The target was a bacterial 5-methyltetrahydropteroyltriglutamate/homocysteine S-methyltransferase, an enzyme of methionine synthesis, of which this sequence may be only one domain. Its site combined a largely hydrophobic surface of helices and loops with an exposed strand edge, and a 76-residue minibinder met it with a helix and a strand.

Target sequence: MTILNHTLGFPRVGLRRELKKAQESYWAGNSTREELLAVGRELRARHWDQQKQAGIDLLPVGDFAWYDHVLTTSLLLGNVPPRHQNKDGSVDIDTLFRIGRGRAPTGEPAAAAEMTKWFNTNYHYMVPEFVKGQQFKLTWTQLLEEVDEALALGHKVKPVLLGPVTYLWLGKVKGEQLIA

Starting binder: QSFAGYAMDIFKLYLEYLKNHKEKLLIYIAFFFEDGSDIIYQAEKSDDNDHDDGTIIFDVVAYDPKGNPTYFKVRV

This is the structural model for those sequences.
Amino acid sequence: MTILNHTLGFPRVGLRRELKKAQESYWAGNSTREELLAVGRELRARHWDQQKQAGIDLLPVGDFAWYDHVLTTSLLLGNVPPRHQNKDGSVDIDTLFRIGRGRAPTGEPAAAAEMTKWFNTNYHYMVPEFVKGQQFKLTWTQLLEEVDEALALGHKVKPVLLGPVTYLWLGKVKGEQLIA
Amino acid sequence: QSFAGYAMDIFKLYLEYLKNHKEKLLIYIAFFFEDGSDIIYQAEKSDDNDHDDGTIIFDVVAYDPKGNPTYFKVRV
Repeated sequence: MTILNHTLGFPRVGLRRELKKAQESYWAGNSTREELLAVGRELRARHWDQQKQAGIDLLPVGDFAWYDHVLTTSLLLGNVPPRHQNKDGSVDIDTLFRIGRGRAPTGEPAAAAEMTKWFNTNYHYMVPEFVKGQQFKLTWTQLLEEVDEALALGHKVKPVLLGPVTYLWLGKVKGEQLIA
Repeated sequence: QSFAGYAMDIFKLYLEYLKNHKEKLLIYIAFFFEDGSDIIYQAEKSDDNDHDDGTIIFDVVAYDPKGNPTYFKVRV
């Protein structure tokens, strides 16, 4: 029996409409980044509390995604296609939105990543793009920030990461085979 | 760099990501396969760390689909 049920399963469905509305408002320029981030914090806190009230003592962290879980993993690993990179080398939420939808309130628009289905499901994700000689580095600190957020609320936490083999399997080499 | 080499690089980066966190976290690394099965690795800083040259030893357990554990250590 696996110890981890729902390891990638932040139930986006239950909170999806609130998140989508907040994101669309931000993309349209009708709210600030700070307001968007506050919605994310409120949704995470509410979901952890609901799980705690349902009797779950060890609460998952890392199941919340602004777009999809695979894209989040790309940002954690510094896997940002050159066309979407900030000039100063930083990675932020607008980097995520440019990869996912092609544009964001800041930065240069560019072609979005390919979207495809997670195996034989209706879940869609942004396909990781690899280059020959791909390197990975720790870039986006979102997971650790969420861990600290949950700890500050008094929760016991279960941080979850997408397995390296799975992440690599889901991605594609743009222009060349990753192994070739 | 082979597929396995890339996978090991990412695995070590995950451990590096948590290496200096003030809380001793038990992290879960979930591998998913097309047949719907999964394999779970759990990792945490070892209690046996002496804080010598800035490296940290992690205790890792990998569970196969039948729930059988394999234990090993990783230094980062």

All structures and outcomes were computed, and none was measured experimentally. Each round altered the best design so far, and only improvements were carried forward.

Round 1 tested Y28E in the binder's strand, where Tyr28 lay against target Lys158 and Val160. Predicted binding rose, and the change was kept. Glu28 preserved the backbone hydrogen bonds to target Pro159 and Leu161 and formed a salt bridge with Lys158. Either the charge pairing or the removal of tyrosine may have helped.

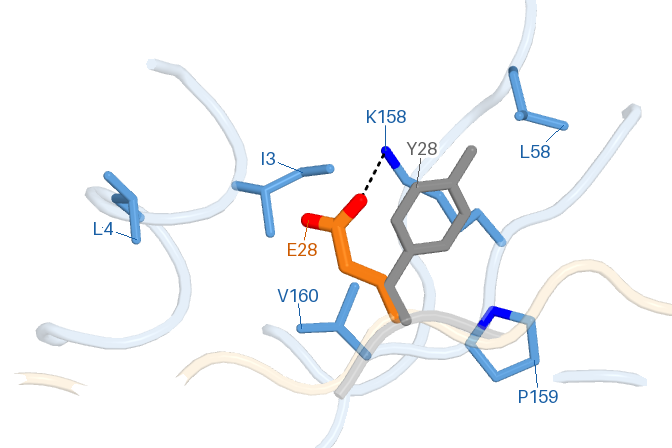
Y28E near target Lys158 and Val160, with the old side chain gray, the new one orange and target residues blue. Dashes in these pictures mark polar contacts in a single prediction; only those that persist from model to model count as bonds in the text.

Round 2 made Y14F in the binder's helix. Tyr14 touched target Leu76, Leu77, Leu161, Leu162 and Pro164, and hydrogen-bonded to the Leu162 backbone. The change rendered the binder less potent in predicted binding. Phe14 lost that bond and the contacts with Leu76 and Leu162, suggesting that the hydroxyl anchored the ring among its nonpolar neighbours.

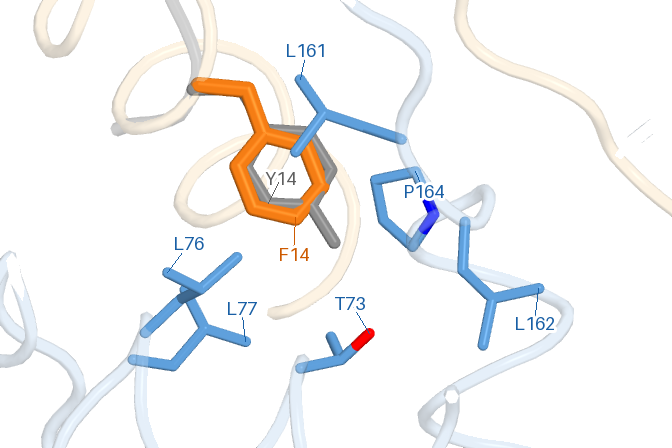
Y14F among target Leu76, Leu77, Leu161, Leu162 and Pro164.

Round 3 tried A30T, where binder Ala30 made only backbone hydrogen bonds, to target Leu161 and Gly163. Against the best design so far, computed binding was equivalent. Thr30 kept those bonds and added no packing of its own, so its extra atoms apparently offered little.

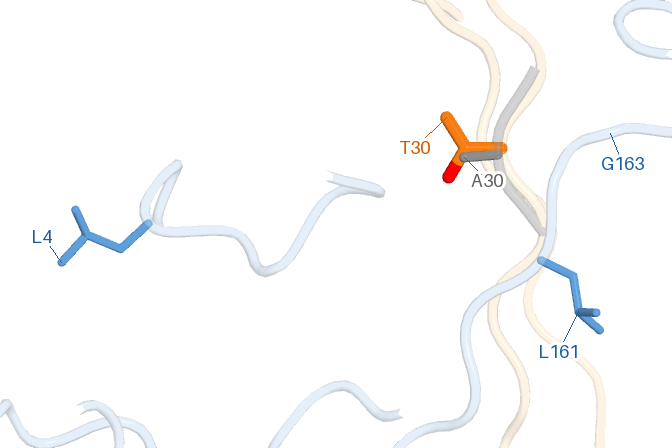
A30T beside target Leu4, Leu161 and Gly163.

Round 4 evaluated Y14S+L26I, replacing the binder's hydrogen-bonded Tyr14 and its loop residue Leu26, which only grazed the target around Lys158. This binder was predicted to bind far more weakly. Ser14 merely brushed target Leu161, while Ile26 stayed peripheral. Losing the ring probably left a hydrophobic hollow unfilled, although the changes were not tested separately.

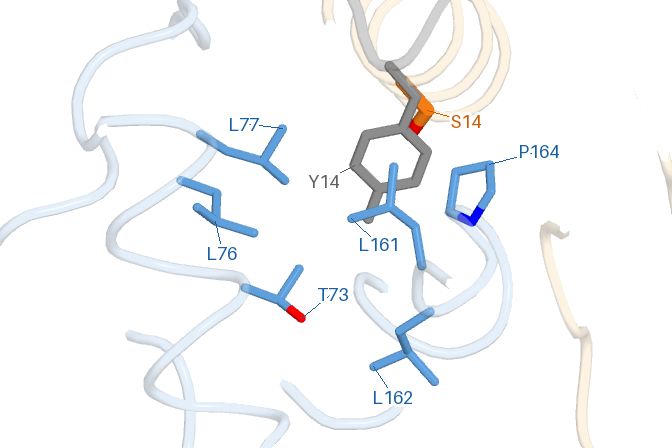
Y14S among target Leu76, Leu77, Leu161 and Leu162.

Round 5 introduced L18F+A30I. Binder Leu18 rested on target Leu144 and Pro159, while Ala30 engaged through its backbone alone. Modelled binding rose, and both changes joined Y28E. Phe18 additionally reached target Leu143, and Ile30 met Leu4 and Val160. The larger side chains plausibly buried more nonpolar surface, but neither could be credited alone.

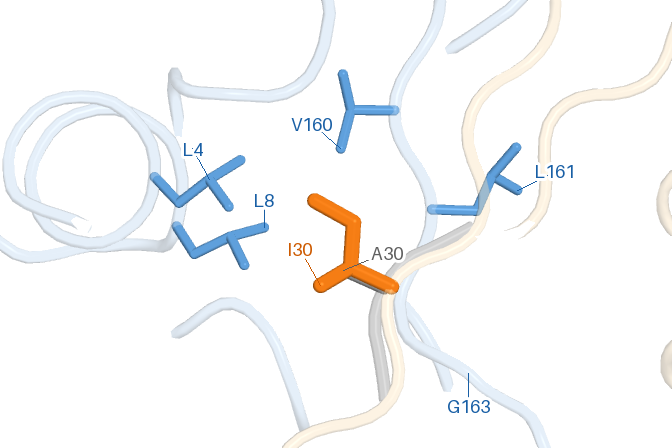
A30I near target Leu4, Val160 and Leu161.

Round 6 made Y17T. The binder's Tyr17 contacted target Leu76, Leu138, Leu143 and Leu144, and hydrogen-bonded to the Trp140 backbone. The change left the binder neither more nor less potent in predicted binding. Thr17 scarcely reached the leucines. New contacts elsewhere, including binder Phe18 with target Val147, may have compensated, but the contacts did not clearly explain this tolerance.

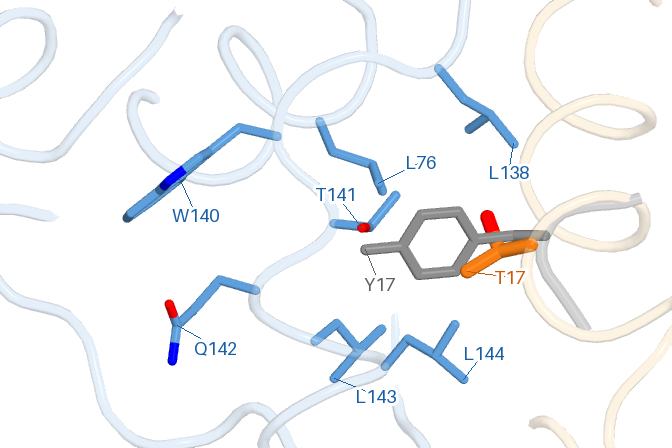
Y17T near target Leu76, Leu138, Trp140 and Leu144.

Round 7 combined L13V+I30F. Binder Leu13 lay along target Phe136, Lys137 and Leu138, and Ile30 against Leu4 and Val160. Compared with the best design so far, predicted binding was weaker. Val13 traded target Leu138 for Leu77, while Phe30 kept the same partners. Valine's poor fit to helices or crowding by the ring could have been responsible.

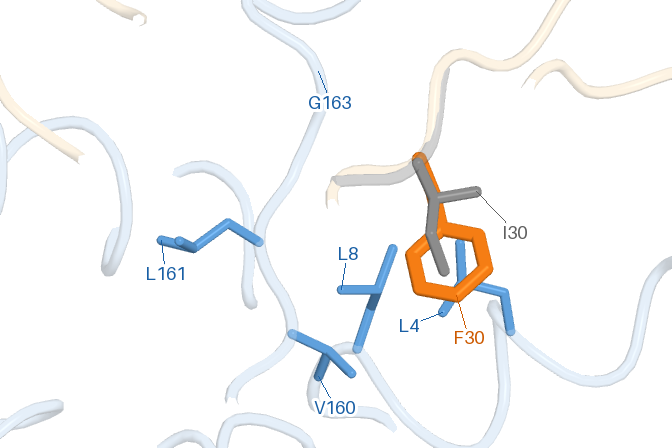
I30F near target Leu4, Leu8 and Val160.

Round 8 evaluated L13I+E16R, at binder helix positions that both touched target Leu138. This binder was predicted to bind far more weakly. It could not be placed reliably on the target, so there were no new contacts to interpret. Branching close to the helix backbone, or a positive charge near target Lys137, might have been unfavorable.

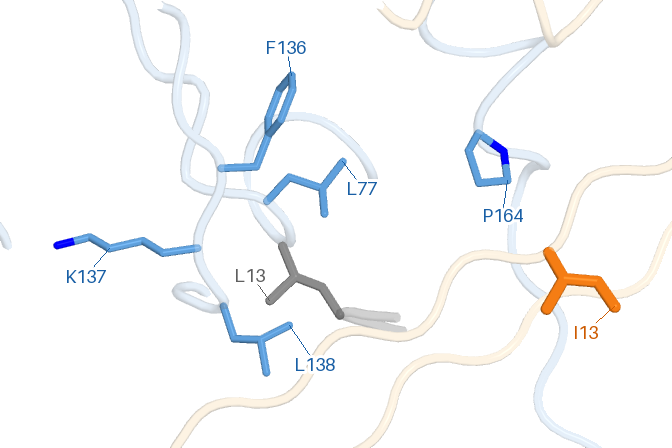
L13I laid onto the earlier design's pose, near target Phe136, Lys137 and Leu138.

Round 9 tried Y6F+I30A. Binder Tyr6 touched target Gln134, Phe136, Leu168, Leu178 and Ile179, while Ile30 met Leu4 and Val160. Computed binding stayed level. Phe6 lost Leu178 and Ile179, and Ala30 retained only its backbone bonds. Unless the changes offset each other, those lost contacts mattered little, hinting that Phe18 had been the more useful part of round 5.

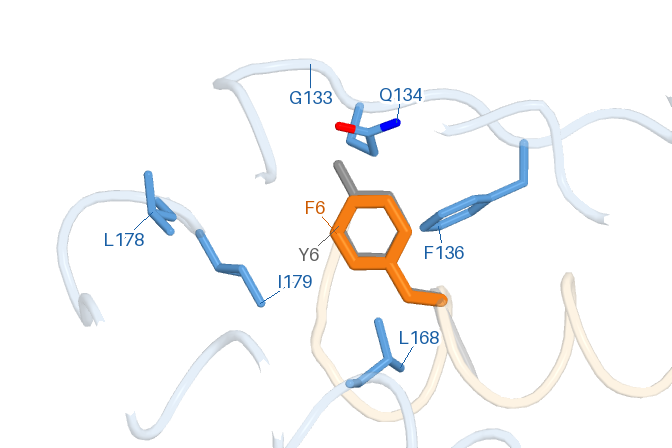
Y6F near target Gln134, Phe136 and Leu168.

Round 10 tested F32Y. In the binder's strand, Phe32 sat against target Leu8, Trp118 and Leu162, with its backbone bonded to Thr166. The change rendered the binder no more or less potent in modelled binding. Tyr32 kept all of these but Leu8, and its hydroxyl found no hydrogen-bond partner on the target, which may be why nothing was gained.

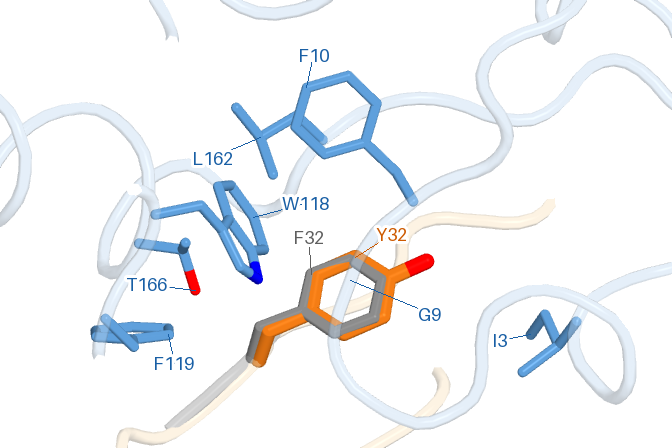
F32Y near target Trp118, Leu162 and Thr166.

Round 11 made E34A in a binder loop, where Glu34 leaned on target Phe119. Beside the best design so far, predicted binding was equivalent. Ala34 still touched Phe119, so this contact seemed to need neither length nor charge.

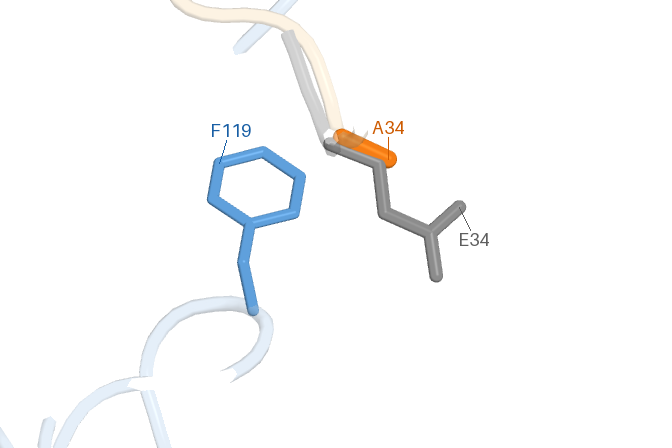
E34A beside target Phe119.

Round 12 evaluated E16D+F32Y, shortening binder Glu16, which touched target Leu138, and again altering the ring against target Trp118. This binder was expected to bind about as strongly as the best design so far. Asp16 kept Leu138, while Tyr32 exchanged target Leu8 for Ile3 and Leu4. Retaining the acid and the ring probably preserved their roles.

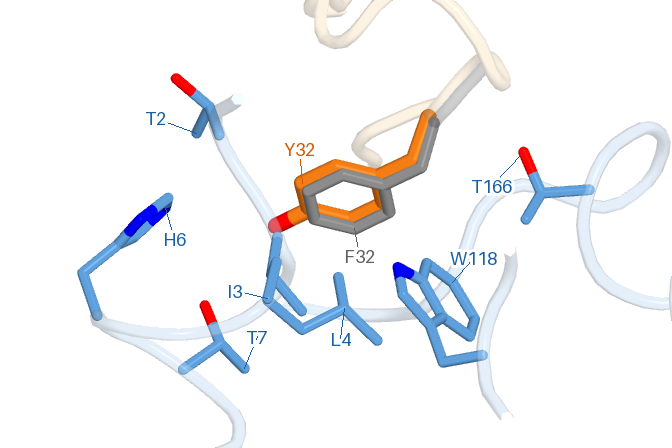
F32Y near target Ile3, Leu4 and Trp118.

Round 13 tried L25I+L26F in the loop before the binder's strand. Leu25 contacted target Val147 and Pro159, while Leu26 skimmed Leu58, Lys158 and Pro159. Predicted binding held level. Ile25 lost Val147 as Phe26 settled against Leu58 and Lys158, possibly an even trade.

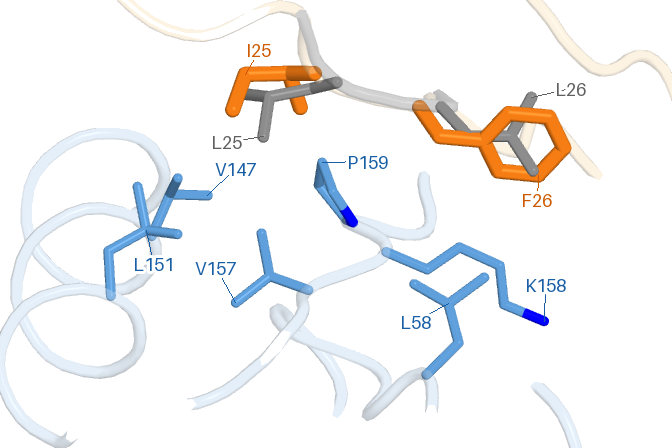
L25I+L26F near target Leu58, Val147, Lys158 and Pro159.

Round 14 tested E28F, replacing the binder glutamate paired with target Lys158. The change made the binder neither more nor less potent in computed binding. Phe28 lay against target Lys158 and Val160 with its backbone bonds intact, so nonpolar packing may have stood in for the salt bridge.

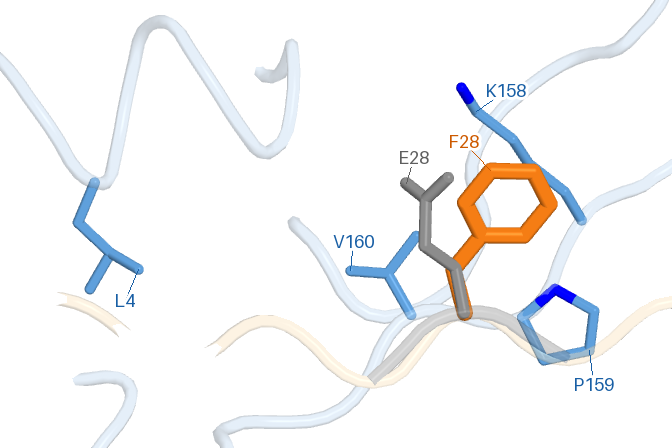
E28F beside target Lys158, Pro159 and Val160.

Round 15 replaced the same salt-bridging residue through E28V. Relative to the best design so far, modelled binding was equivalent. Binder Val28, a residue well suited to strands, also touched target Lys158 and Val160. The charge thus appeared dispensable here, and the contacts did not explain why tyrosine had fared worse in the starting design.

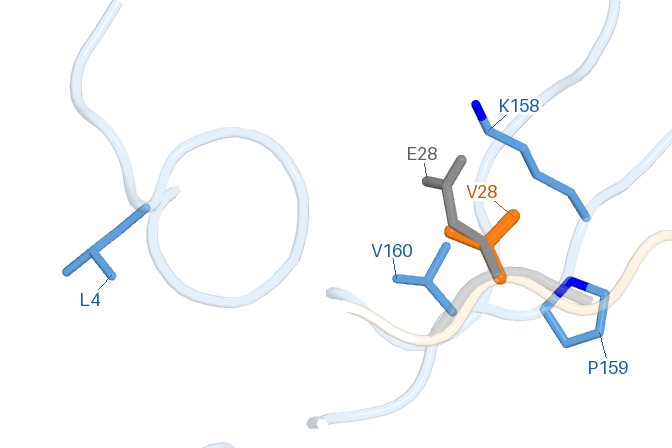
E28V beside target Lys158, Pro159 and Val160.

Round 16 evaluated F31D in the binder's strand, where Phe31 covered target Gly163, Pro164 and Val165. This binder was predicted to bind more strongly, and the change was kept. Asp31 hydrogen-bonded to the backbone of target Val165 and Thr166 and to the Thr166 side chain. These residues lay in the first turn of a helix, where backbone NH groups lack their usual partners. Aspartate probably capped that helix, supplying acceptors that a phenyl ring could not.

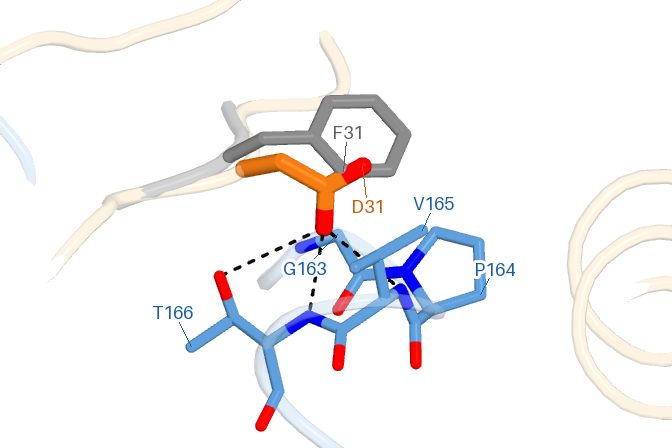
F31D beside target Gly163, Pro164, Val165 and Thr166.

Round 17 made F32L, removing the binder ring that touched target Leu8, Trp118 and Leu162. Predicted binding stayed level. Leu32 met target Ile3, Leu4 and Trp118 and kept the backbone bond to Thr166, suggesting that hydrophobic bulk sufficed without aromaticity.

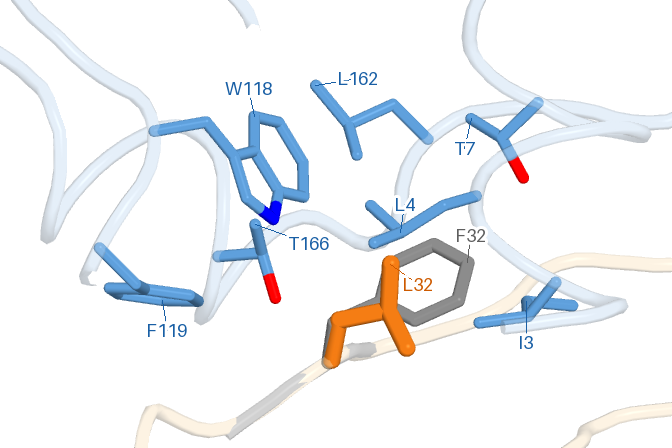
F32L near target Ile3, Leu4, Trp118 and Thr166.

Round 18 combined A7Q+E28F. The binder's helical Ala7 touched target Pro164, and Glu28 paired with Lys158. The changes left predicted binding potency about the same. Gln7 extended to target Val165 without a hydrogen bond, and Phe28 kept the strand pairing but gave up the salt bridge. These differences were presumably small or offsetting.

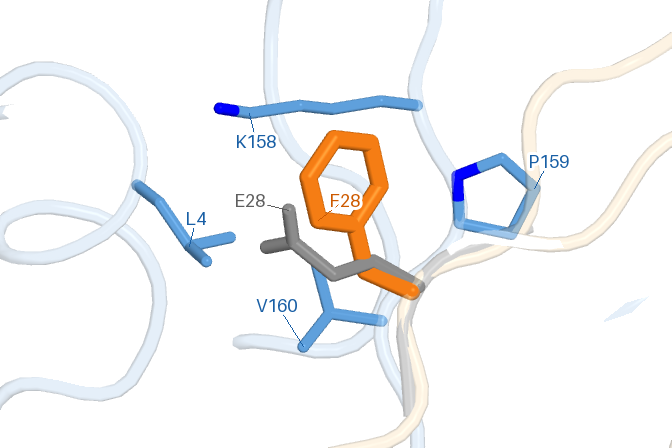
E28F near target Leu4, Lys158 and Val160.

The best design overall carried L18F+Y28E+A30I+F31D. It was predicted to bind far better than the start, with a confidently modelled interface.

Final binder: QSFAGYAMDIFKLYLEYFKNHKEKLLIEIIDFFEDGSDIIYQAEKSDDNDHDDGTIIFDVVAYDPKGNPTYFKVRV

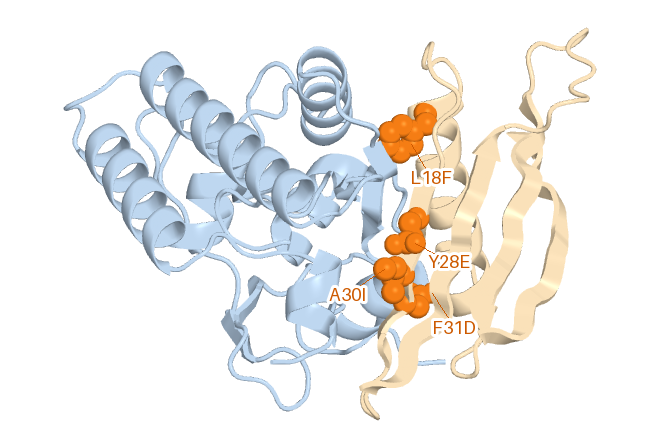
The whole final complex, with the target pale blue, the binder pale orange and side chains that differ from the start as orange spheres.

The predictions favored a binder that combined hydrophobic coverage with hydrogen bonds to the target's backbone. On the binder's helix, that meant tyrosine at position 14, with its hydroxyl reaching target Leu162, within a nonpolar face that included Ile10, Leu13 and Phe18. On the binder's strand, it meant backbone pairing through positions 28 and 30, and aspartate at 31 facing the start of the target helix.

Other binder positions allowed more freedom: 28 accepted glutamate, phenylalanine or valine, 32 accepted phenylalanine, tyrosine or leucine, and 17 and 34 tolerated smaller residues. The predictions argued against removing the hydroxyl or ring of Tyr14. With less certainty about which change was at fault, they also disfavored a beta-branched residue at 13 together with phenylalanine at 30 or arginine at 16.